# Fitting a nanobody around a loop phenylalanine

Let's begin with a phenylalanine. It sits on a loop of our target, a DUF2019 domain-containing protein from Pseudomonadota, and our binder, a nanobody, gathers both framework and CDR side chains around its ring.

The target sequence: MRKQDLHEMATPELVALFAKIVVGQDEALLGNQIARFNRLFGVMAEIADELKARDGDQRTALLSLFEYPNIQVRLQAAKLTLAVAPVEARRQLEAIASSKWFPQAGDAGMCLSFLDDGTFKPK

The starting nanobody: EVQLVESGGGLVQPGGSLTLSCAASGFTFRLSAMAWYRQAPGKKRELVAFISHNGKTEYMDSVKGRFTISRDNAKNSVYLQMNSLRAEDTAVYYCAASAFFRPGISWGQGTLVTVSS

Computed backbone of the complex, before any changes:
């Protein structure tokens, strides 16, 4: 996805695309498709950067994904909203960290630990 | 380069025990979550157990009380103690790693466990 294409999309369209891309990440994890996962991770980051650059930092729109059925979507939405909605995002990470899903529970637990010790500083 | 090397697989009778080991290198082991997956012939790979970077464990329902995952950060190793083995536990077992600063899952080559009379 090119940056100019994302710039032309409305915020609700970016949120829908985010969810679709991140479901693809989950599929790639299960299929051991490392190159596909890395590509989709990059696209997700571009969507987050576009939302961040919009007036008022529109990453808060990703909060709507906290009830999304797919746990990878909930995880990435929580991590990418830590800077703009730290209380809500942390609560979501705690819920994911308590789940039985790997790698998502492990990732959430590491994120919480590194937030607490200052290693990870969301921007 | 990430490397995960499993060992300890083999043939065992129903009711028996095995310990699987996974030696890790090429990443900061203590900052990673580790898991065991298994894949039986004709089936999808499934999560068996995981252990977080700080020692929290989770298990699939069918192995709770029979399997124990543990880690030794000094030896960069993760273990799966399998007790009360059943024919349904027959599979190739894979070590897996998830690191905070590296997207995705890293996989080992697998070790075969066969539970048979």
């Amino acid at each position: 996805m090119r940056k100019q294409d994302l710039h032309e999309m409305a915020t609700p369209e970016l949120v829908a695309l985010f969810a679709k891309i991140v479901v693809g990440q989950d599929e790639a994890l299960l299929g051991n498709q490392i190159a596909r996962f890395n590509r989709l991770f990059g696209v997700m980051a571009e969507i987050a950067d576009e939302l961040k650059a919009r007036d008022g930092d529109q990453r808060t729109a990703l909060l709507s994904l906290f009830e999304y059925p797919n746990i990878q979507v909930r995880l990435q939405a929580a991590k990418l909203t830590l800077a703009v909605a730290p209380v809500e995002a942390r609560r979501q990470l705690e819920a994911i960290a308590s789940s039985k899903w790997f790698p998502q529970a492990g990732d959430a637990g590491m994120c919480l630990s590194f937030l607490d010790d200052g290693t990870f500083k969301p921007k | 380069e990430v490397q995960l090397v499993e060992s300890g697989g083999g043939l065992v009778q129903p009711g028996g025990s095995l310990t699987l080991s996974c030696a890790a290198s090429g990443f900061t082991f203590r900052l990673s979550a580790m898991a065991w997956y298994r894949q039986a012939p004709g089936k999808k790979r499934e999560l068996v157990a995981f252990i977080s970077h700080n020692g929290k464990t989770e298990y699939m329902d069918s192995v709770k009380g029979r399997f124990t995952i543990s880690r030794d950060n000094a030896k960069n190793s993760v273990y799966l103690q399998m007790n009360s083995l059943r024919a349904e536990d027959t599979a190739v077992y894979y070590c897996a790693a998830s690191a905070f600063f590296r997207p995705g899952i890293s996989w080992g080559q697998g070790t075969l466990v066969t539970v048979s009379s």

Every structure here is predicted, and every change in binding is computed from those structures, not measured. Numbering runs sequentially along each chain and follows no antibody scheme.

That phenylalanine is the target's Phe102, and at the start it touches the binder's Ala35, Tyr37, Leu47, Phe50, Ser98 and Ile105. Just beyond it, a target helix presents Asp107, Met110 and Phe114, while another offers Phe37 and Phe41. We compare each variant with its parent, the best design up to that point.

## 1. p.Phe100Arg

We start in CDR3 with p.Phe100Arg, which scores far below the parent. The binder's Phe100 lies against a hydrophobic patch made of target Met110, Cys111, Phe114 and Phe120. With arginine there, the nanobody cannot be placed reliably, so we have no new contacts to read. The likely trouble is a charge brought into greasy surroundings.

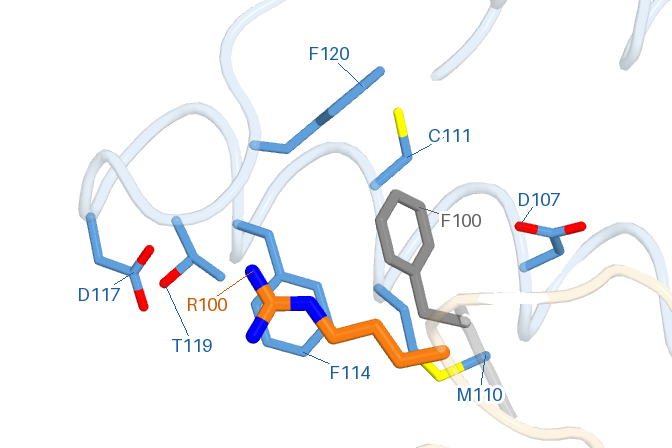
The p.Phe100Arg variant laid onto the parent's pose, with the old side chain gray, the new one orange, and target residues including Met110, Cys111, Phe114 and Phe120 blue. Each close-up shows one of several predicted models, with close polar atoms joined by dashes; a bond that most other predictions lack is treated as absent in the text.

## 2. p.Phe100Val

With p.Phe100Val, the modelled interaction gets much weaker. Again, no trustworthy complex emerges. Valine is hydrophobic, so charge cannot be the whole story at this position. Its short, branched side chain probably cannot span the patch that the ring covers.

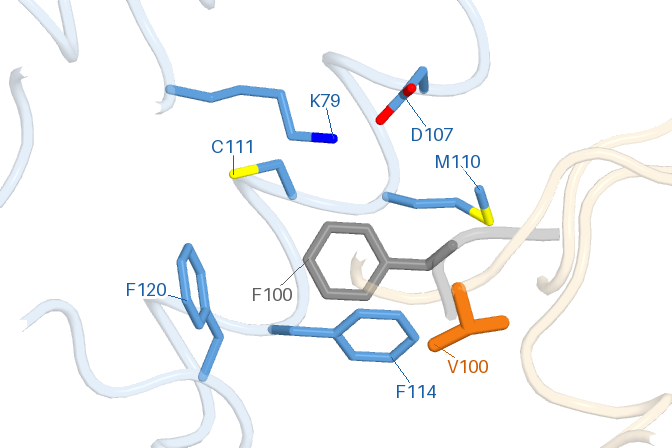
The p.Phe100Val mutation beside target Met110, Cys111, Phe114 and Phe120.

## 3. p.Pro103Arg

Further along CDR3, p.Pro103Arg is predicted to destabilize the complex severely. The binder's proline rests against target Phe37 and Phe41, whereas the arginine variant has no dependable binding geometry. Proline pairs well with aromatic rings and restrains its own backbone, and a long, flexible, charged residue may sacrifice both advantages.

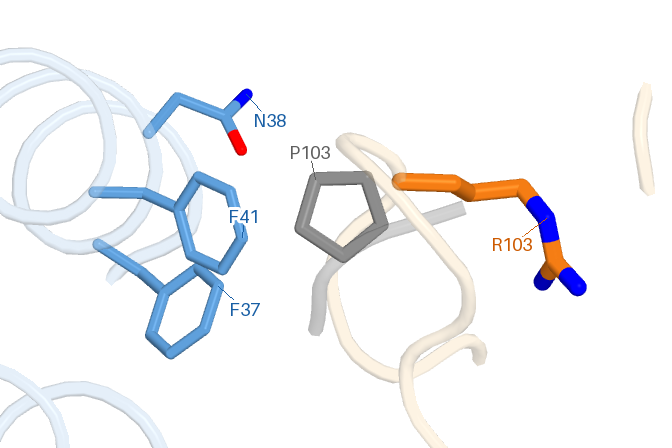
The p.Pro103Arg variant superposed on the parent's pose, near target Phe37, Asn38 and Phe41.

## 4. p.Ser32Lys

Now take p.Ser32Lys in CDR1: it scores far below the parent. The serine only grazes target Met110, yet with lysine the position of the whole nanobody becomes uncertain. So slight a contact doesn't explain so large a loss. Perhaps there is no room for a long, charged side chain.

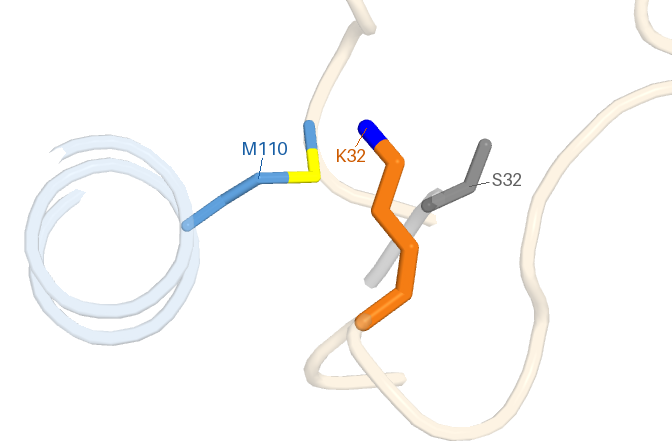
The p.Ser32Lys mutation next to target Met110.

## 5. p.Ala99Gln

In CDR3, p.Ala99Gln makes the modelled interaction stronger. Alanine brushes target Met110, and glutamine does no more than that, so the contacts leave the gain unexplained. We carry Gln99 forward in the new parent.

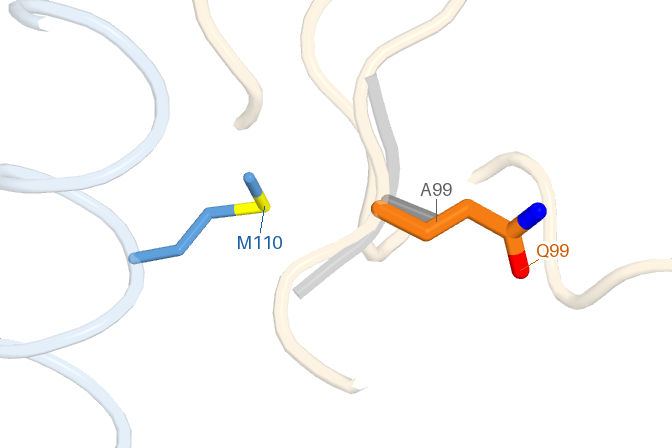
The p.Ala99Gln mutation next to target Met110.

## 6. p.Ser98Lys

One residue away, p.Ser98Lys is predicted to stabilize the complex. The binder's serine touches target Phe102. Lysine keeps that contact, extends to target Pro103 and Asp107, and forms a salt bridge with the aspartate. Think of it as a hydrocarbon stem with a positive tip: the stem suits the rings and the tip suits the acid, which plausibly explains the gain. Elsewhere, binder Asp61 picks up a salt bridge to target Lys100. This variant becomes the parent.

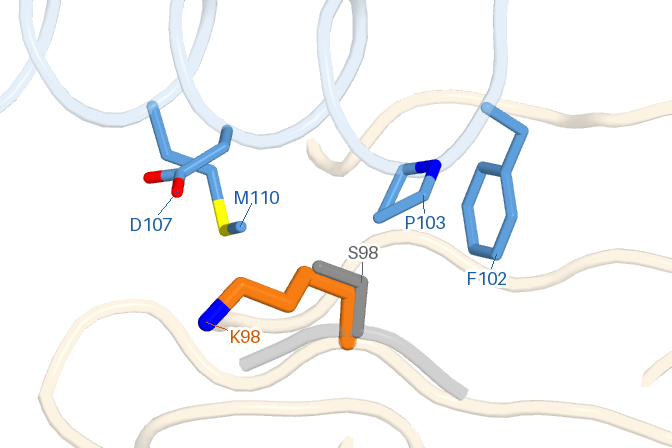
The p.Ser98Lys mutation among target Phe102, Pro103, Asp107 and Met110.

## 7. p.Ala96Tyr

At the base of CDR3, p.Ala96Tyr scores below the parent. Alanine sits at the fringe of target Phe102, and tyrosine, for all its size, only skims target Leu29 and Pro103. Meanwhile, binder Ala35 and Tyr37 lose Phe102, and binder Ala33 trades target Gly106 for Met110. The extra bulk seems to shift the nanobody off its seat, despite some new contacts along the helix. We keep alanine.

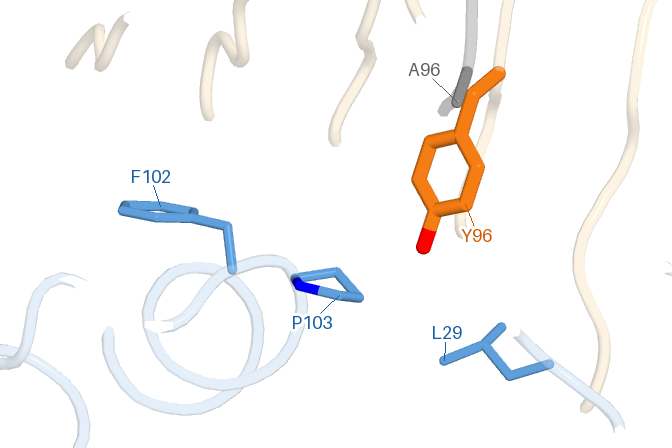
The p.Ala96Tyr mutation with target Leu29, Phe102 and Pro103.

## 8. p.Pro103Leu

The modelled interaction gets far weaker with p.Pro103Leu. Notice that leucine still meets target Phe37 and Phe41, as proline does. The losses lie elsewhere: binder Lys56 gives up a hydrogen bond to the backbone of target Ala97, binder Asp61 loses its salt bridge, and binder Ile105 parts from target Phe102. Since arginine also fares badly here, we can infer that proline helps shape CDR3 and position the rest of the interface.

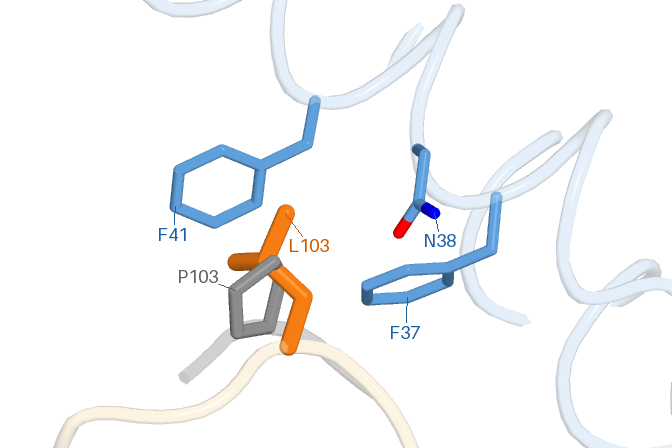
The p.Pro103Leu mutation facing target Phe37, Asn38 and Phe41.

## 9. p.Phe100Leu

Next, p.Phe100Leu is predicted to destabilize the complex greatly. In this parent, the ring reaches target Lys79, Met110, Cys111, Phe114 and Phe120. Leucine retains only Met110 and Phe114, and the neighbouring binder Phe101 comes away from target Thr119. Even a sizeable aliphatic residue appears to be a poor substitute for a broad, flat ring.

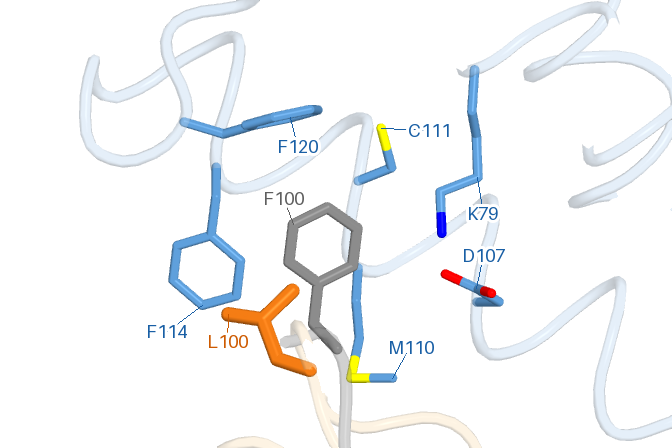
The p.Phe100Leu mutation with target Lys79, Met110, Cys111, Phe114 and Phe120.

## 10. p.Lys56Arg

Over in CDR2, p.Lys56Arg scores above the parent. Lysine hydrogen-bonds to the backbone of target Ala97. Arginine extends that bonding to the backbone of target Ser98 and Ser99, and also leans against that Ser98. The charge is unchanged, so the benefit may come from the guanidinium group, whose spread of donors suits a run of carbonyls. Binder Asp61 loses its salt bridge to target Lys100, but Arg56 goes forward.

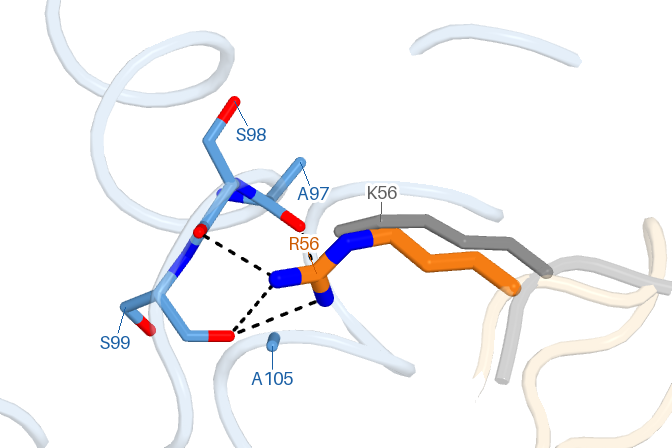
The p.Lys56Arg mutation alongside target Ala97, Ser98 and Ser99.

## 11. p.Leu31Met/p.Ile105Leu

With the pair p.Leu31Met/p.Ile105Leu, the modelled interaction gets stronger. Both positions keep their partners: residue 31 in CDR1 touches target Phe114, and residue 105 in CDR3 touches target Leu29, Phe102 and Pro103. Some contacts even disappear, as binder Lys98 leaves target Phe102, binder Phe100 leaves target Lys79, and binder Phe101 leaves target Phe114. The contacts don't account for the improvement, and we can't credit either mutation alone. Both enter the parent.

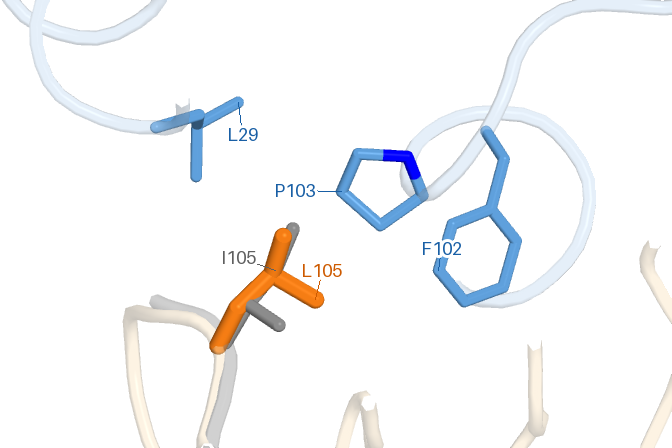
The p.Ile105Leu mutation with target Leu29, Phe102 and Pro103.

## 12. p.Lys98Asp

A charge reversal, p.Lys98Asp, scores far below the parent. Lysine's salt bridge to target Asp107 is gone, along with its contact to target Pro103. The new aspartate touches target Met110 and puts a negative charge close to Asp107. Binder Ala33 and Ala35 also lose target Phe102, and a new salt bridge from binder Glu58 to target Lys100 doesn't make up the difference. Serine, lysine and aspartate together suggest that this position responds to the charge on Asp107.

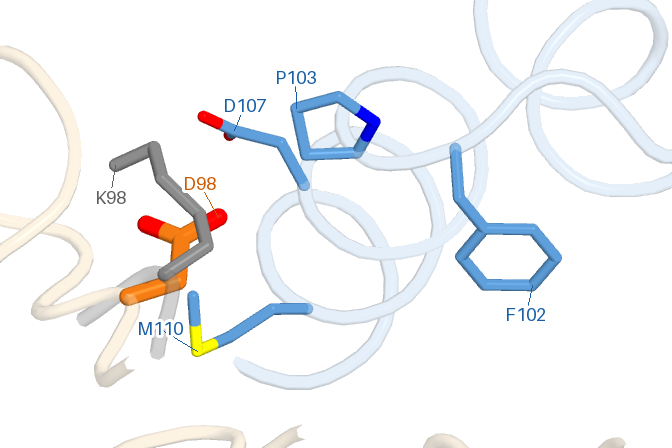
The p.Lys98Asp mutation among target Phe102, Pro103, Asp107 and Met110.

## 13. p.Phe100Arg

Here is p.Phe100Arg on the current parent, and once more the modelled interaction gets much weaker. The ring's packing against target Met110, Cys111, Phe114 and Phe120 gives way to a complex too uncertain to interpret. The mutations accumulated elsewhere apparently cannot compensate.

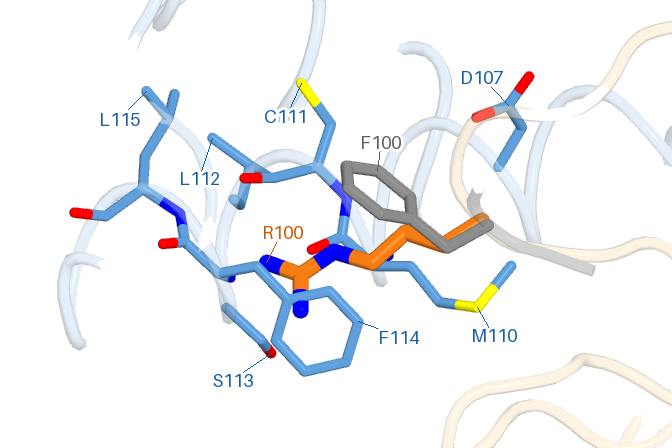
The p.Phe100Arg variant overlaid on the parent's pose, near target Asp107, Met110, Cys111 and Phe114.

## 14. p.Met31Phe

In CDR1, p.Met31Phe scores about level with the parent. Methionine and phenylalanine both lie against target Phe114. You might expect two aromatic rings to make a better pair, but no advantage shows, and Met31 stays.

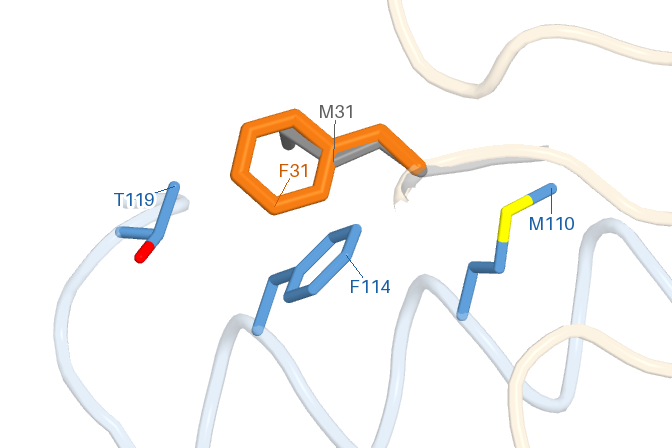
The p.Met31Phe mutation near target Met110, Phe114 and Thr119.

## 15. p.Ala35Ile

Also in CDR1, p.Ala35Ile is predicted to destabilize the complex severely. Alanine sits directly against target Phe102, while isoleucine loses that ring and merely grazes target Pro103. Binder Ala33 and Tyr37 lose Phe102 too, and binder Glu58 now meets it. The likely reading is that alanine's smallness makes room for the ring, and isoleucine crowds it out.

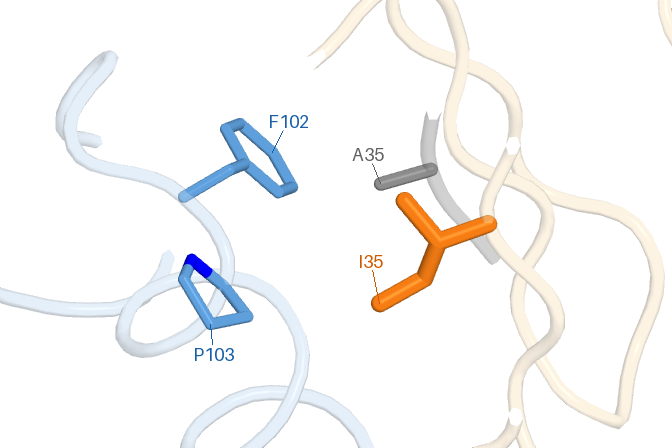
The p.Ala35Ile mutation beside target Phe102 and Pro103.

## 16. p.Met31Lys/p.Leu105Ile

The combination p.Met31Lys/p.Leu105Ile leaves the modelled interaction essentially unchanged. Lysine still contacts target Phe114, presumably through its hydrocarbon stem. Isoleucine keeps target Leu29 and Pro103 but drops Phe102, while binder Phe100 regains target Lys79. Both positions look tolerant, although opposing effects could be cancelling. We stay with the parent.

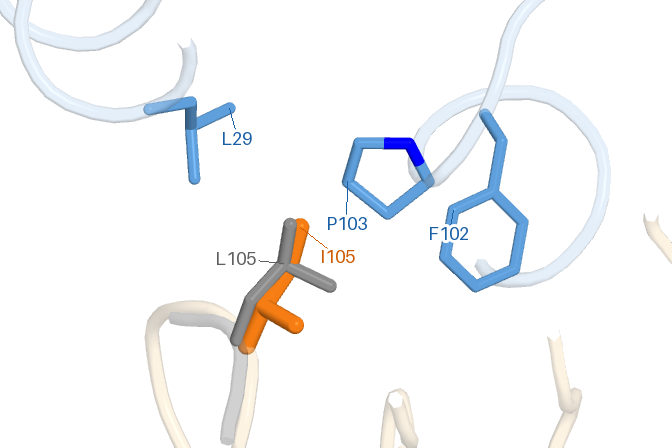
The p.Leu105Ile mutation with target Leu29, Phe102 and Pro103.

## 17. p.Met34Val/p.Phe101Tyr

Another pair, p.Met34Val/p.Phe101Tyr, scores much the same as the parent. Residue 34 in CDR1 hardly reaches target Phe102 in either form. In CDR3, tyrosine makes a lighter contact with target Thr119 than phenylalanine does. These side chains seem peripheral to the interface, and neither mutation is kept.

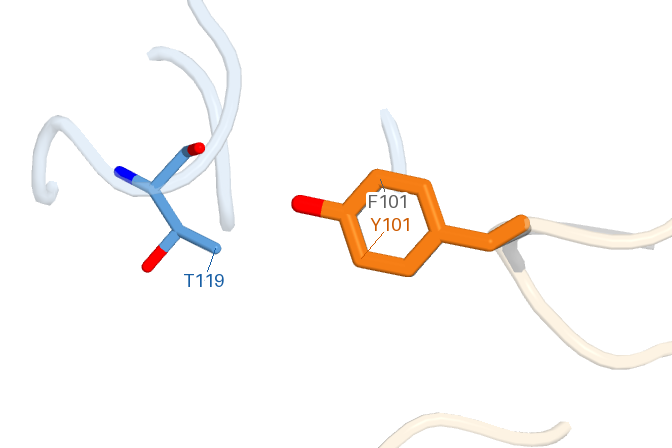
The p.Phe101Tyr mutation next to target Thr119.

## 18. p.Arg56Lys

The reversion p.Arg56Lys is predicted to leave the complex about as stable as before. Lysine keeps the hydrogen bond to the backbone of target Ala97 and gives up arginine's contacts with target Ser98 and Ser99. That tempers our reading of variant 10: the extra bonds may help in one background and matter little in another. The parent retains Arg56.

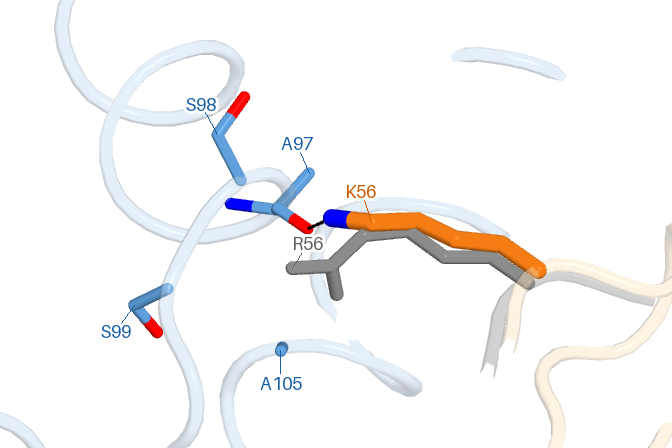
The p.Arg56Lys mutation alongside target Ala97, Ser98 and Ser99.

## The design and what the predictions favor

The best design overall is variant 11, which scores far above the start and carries p.Leu31Met/p.Lys56Arg/p.Ser98Lys/p.Ala99Gln/p.Ile105Leu. Its interface is predicted with confidence.

Its sequence: EVQLVESGGGLVQPGGSLTLSCAASGFTFRMSAMAWYRQAPGKKRELVAFISHNGRTEYMDSVKGRFTISRDNAKNSVYLQMNSLRAEDTAVYYCAAKQFFRPGLSWGQGTLVTVSS

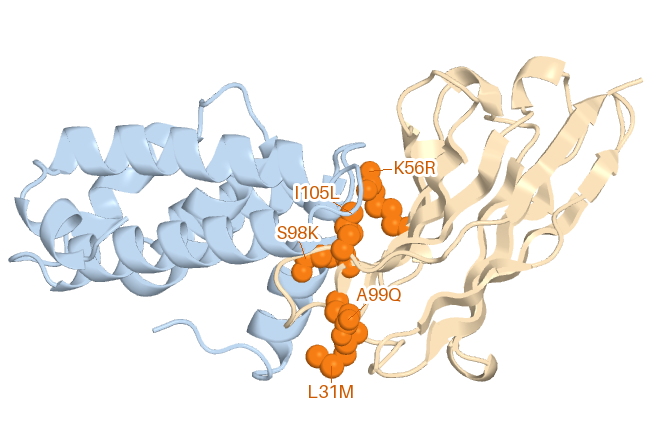
The whole final complex, with the target pale blue, the binder pale orange, and side chains that differ from the start as orange spheres.

So what does this target want? First, the predictions favor a roomy hydrophobic cradle for its Phe102. Small alanines at binder positions 35 and 96 appear to leave the space, while Tyr37, Leu47 and Phe50, which are never varied here, line it along with Leu105.

Second, they favor particular side chains in CDR3: phenylalanine at 100 for the patch around target Met110 and Phe114, proline at 103 against target Phe37 and Phe41, and lysine at 98 opposite target Asp107. Glutamine at binder position 99 helps for reasons we can't see. There is more freedom at 56, where arginine or lysine can hydrogen-bond to the target backbone, and at 31, where several long or bulky side chains can rest on target Phe114.

Finally, the predictions argue against bulk at binder positions 35 and 96, lysine at 32, an acid at 98, and trading the ring of Phe100 or Pro103 for a charged or branched aliphatic side chain.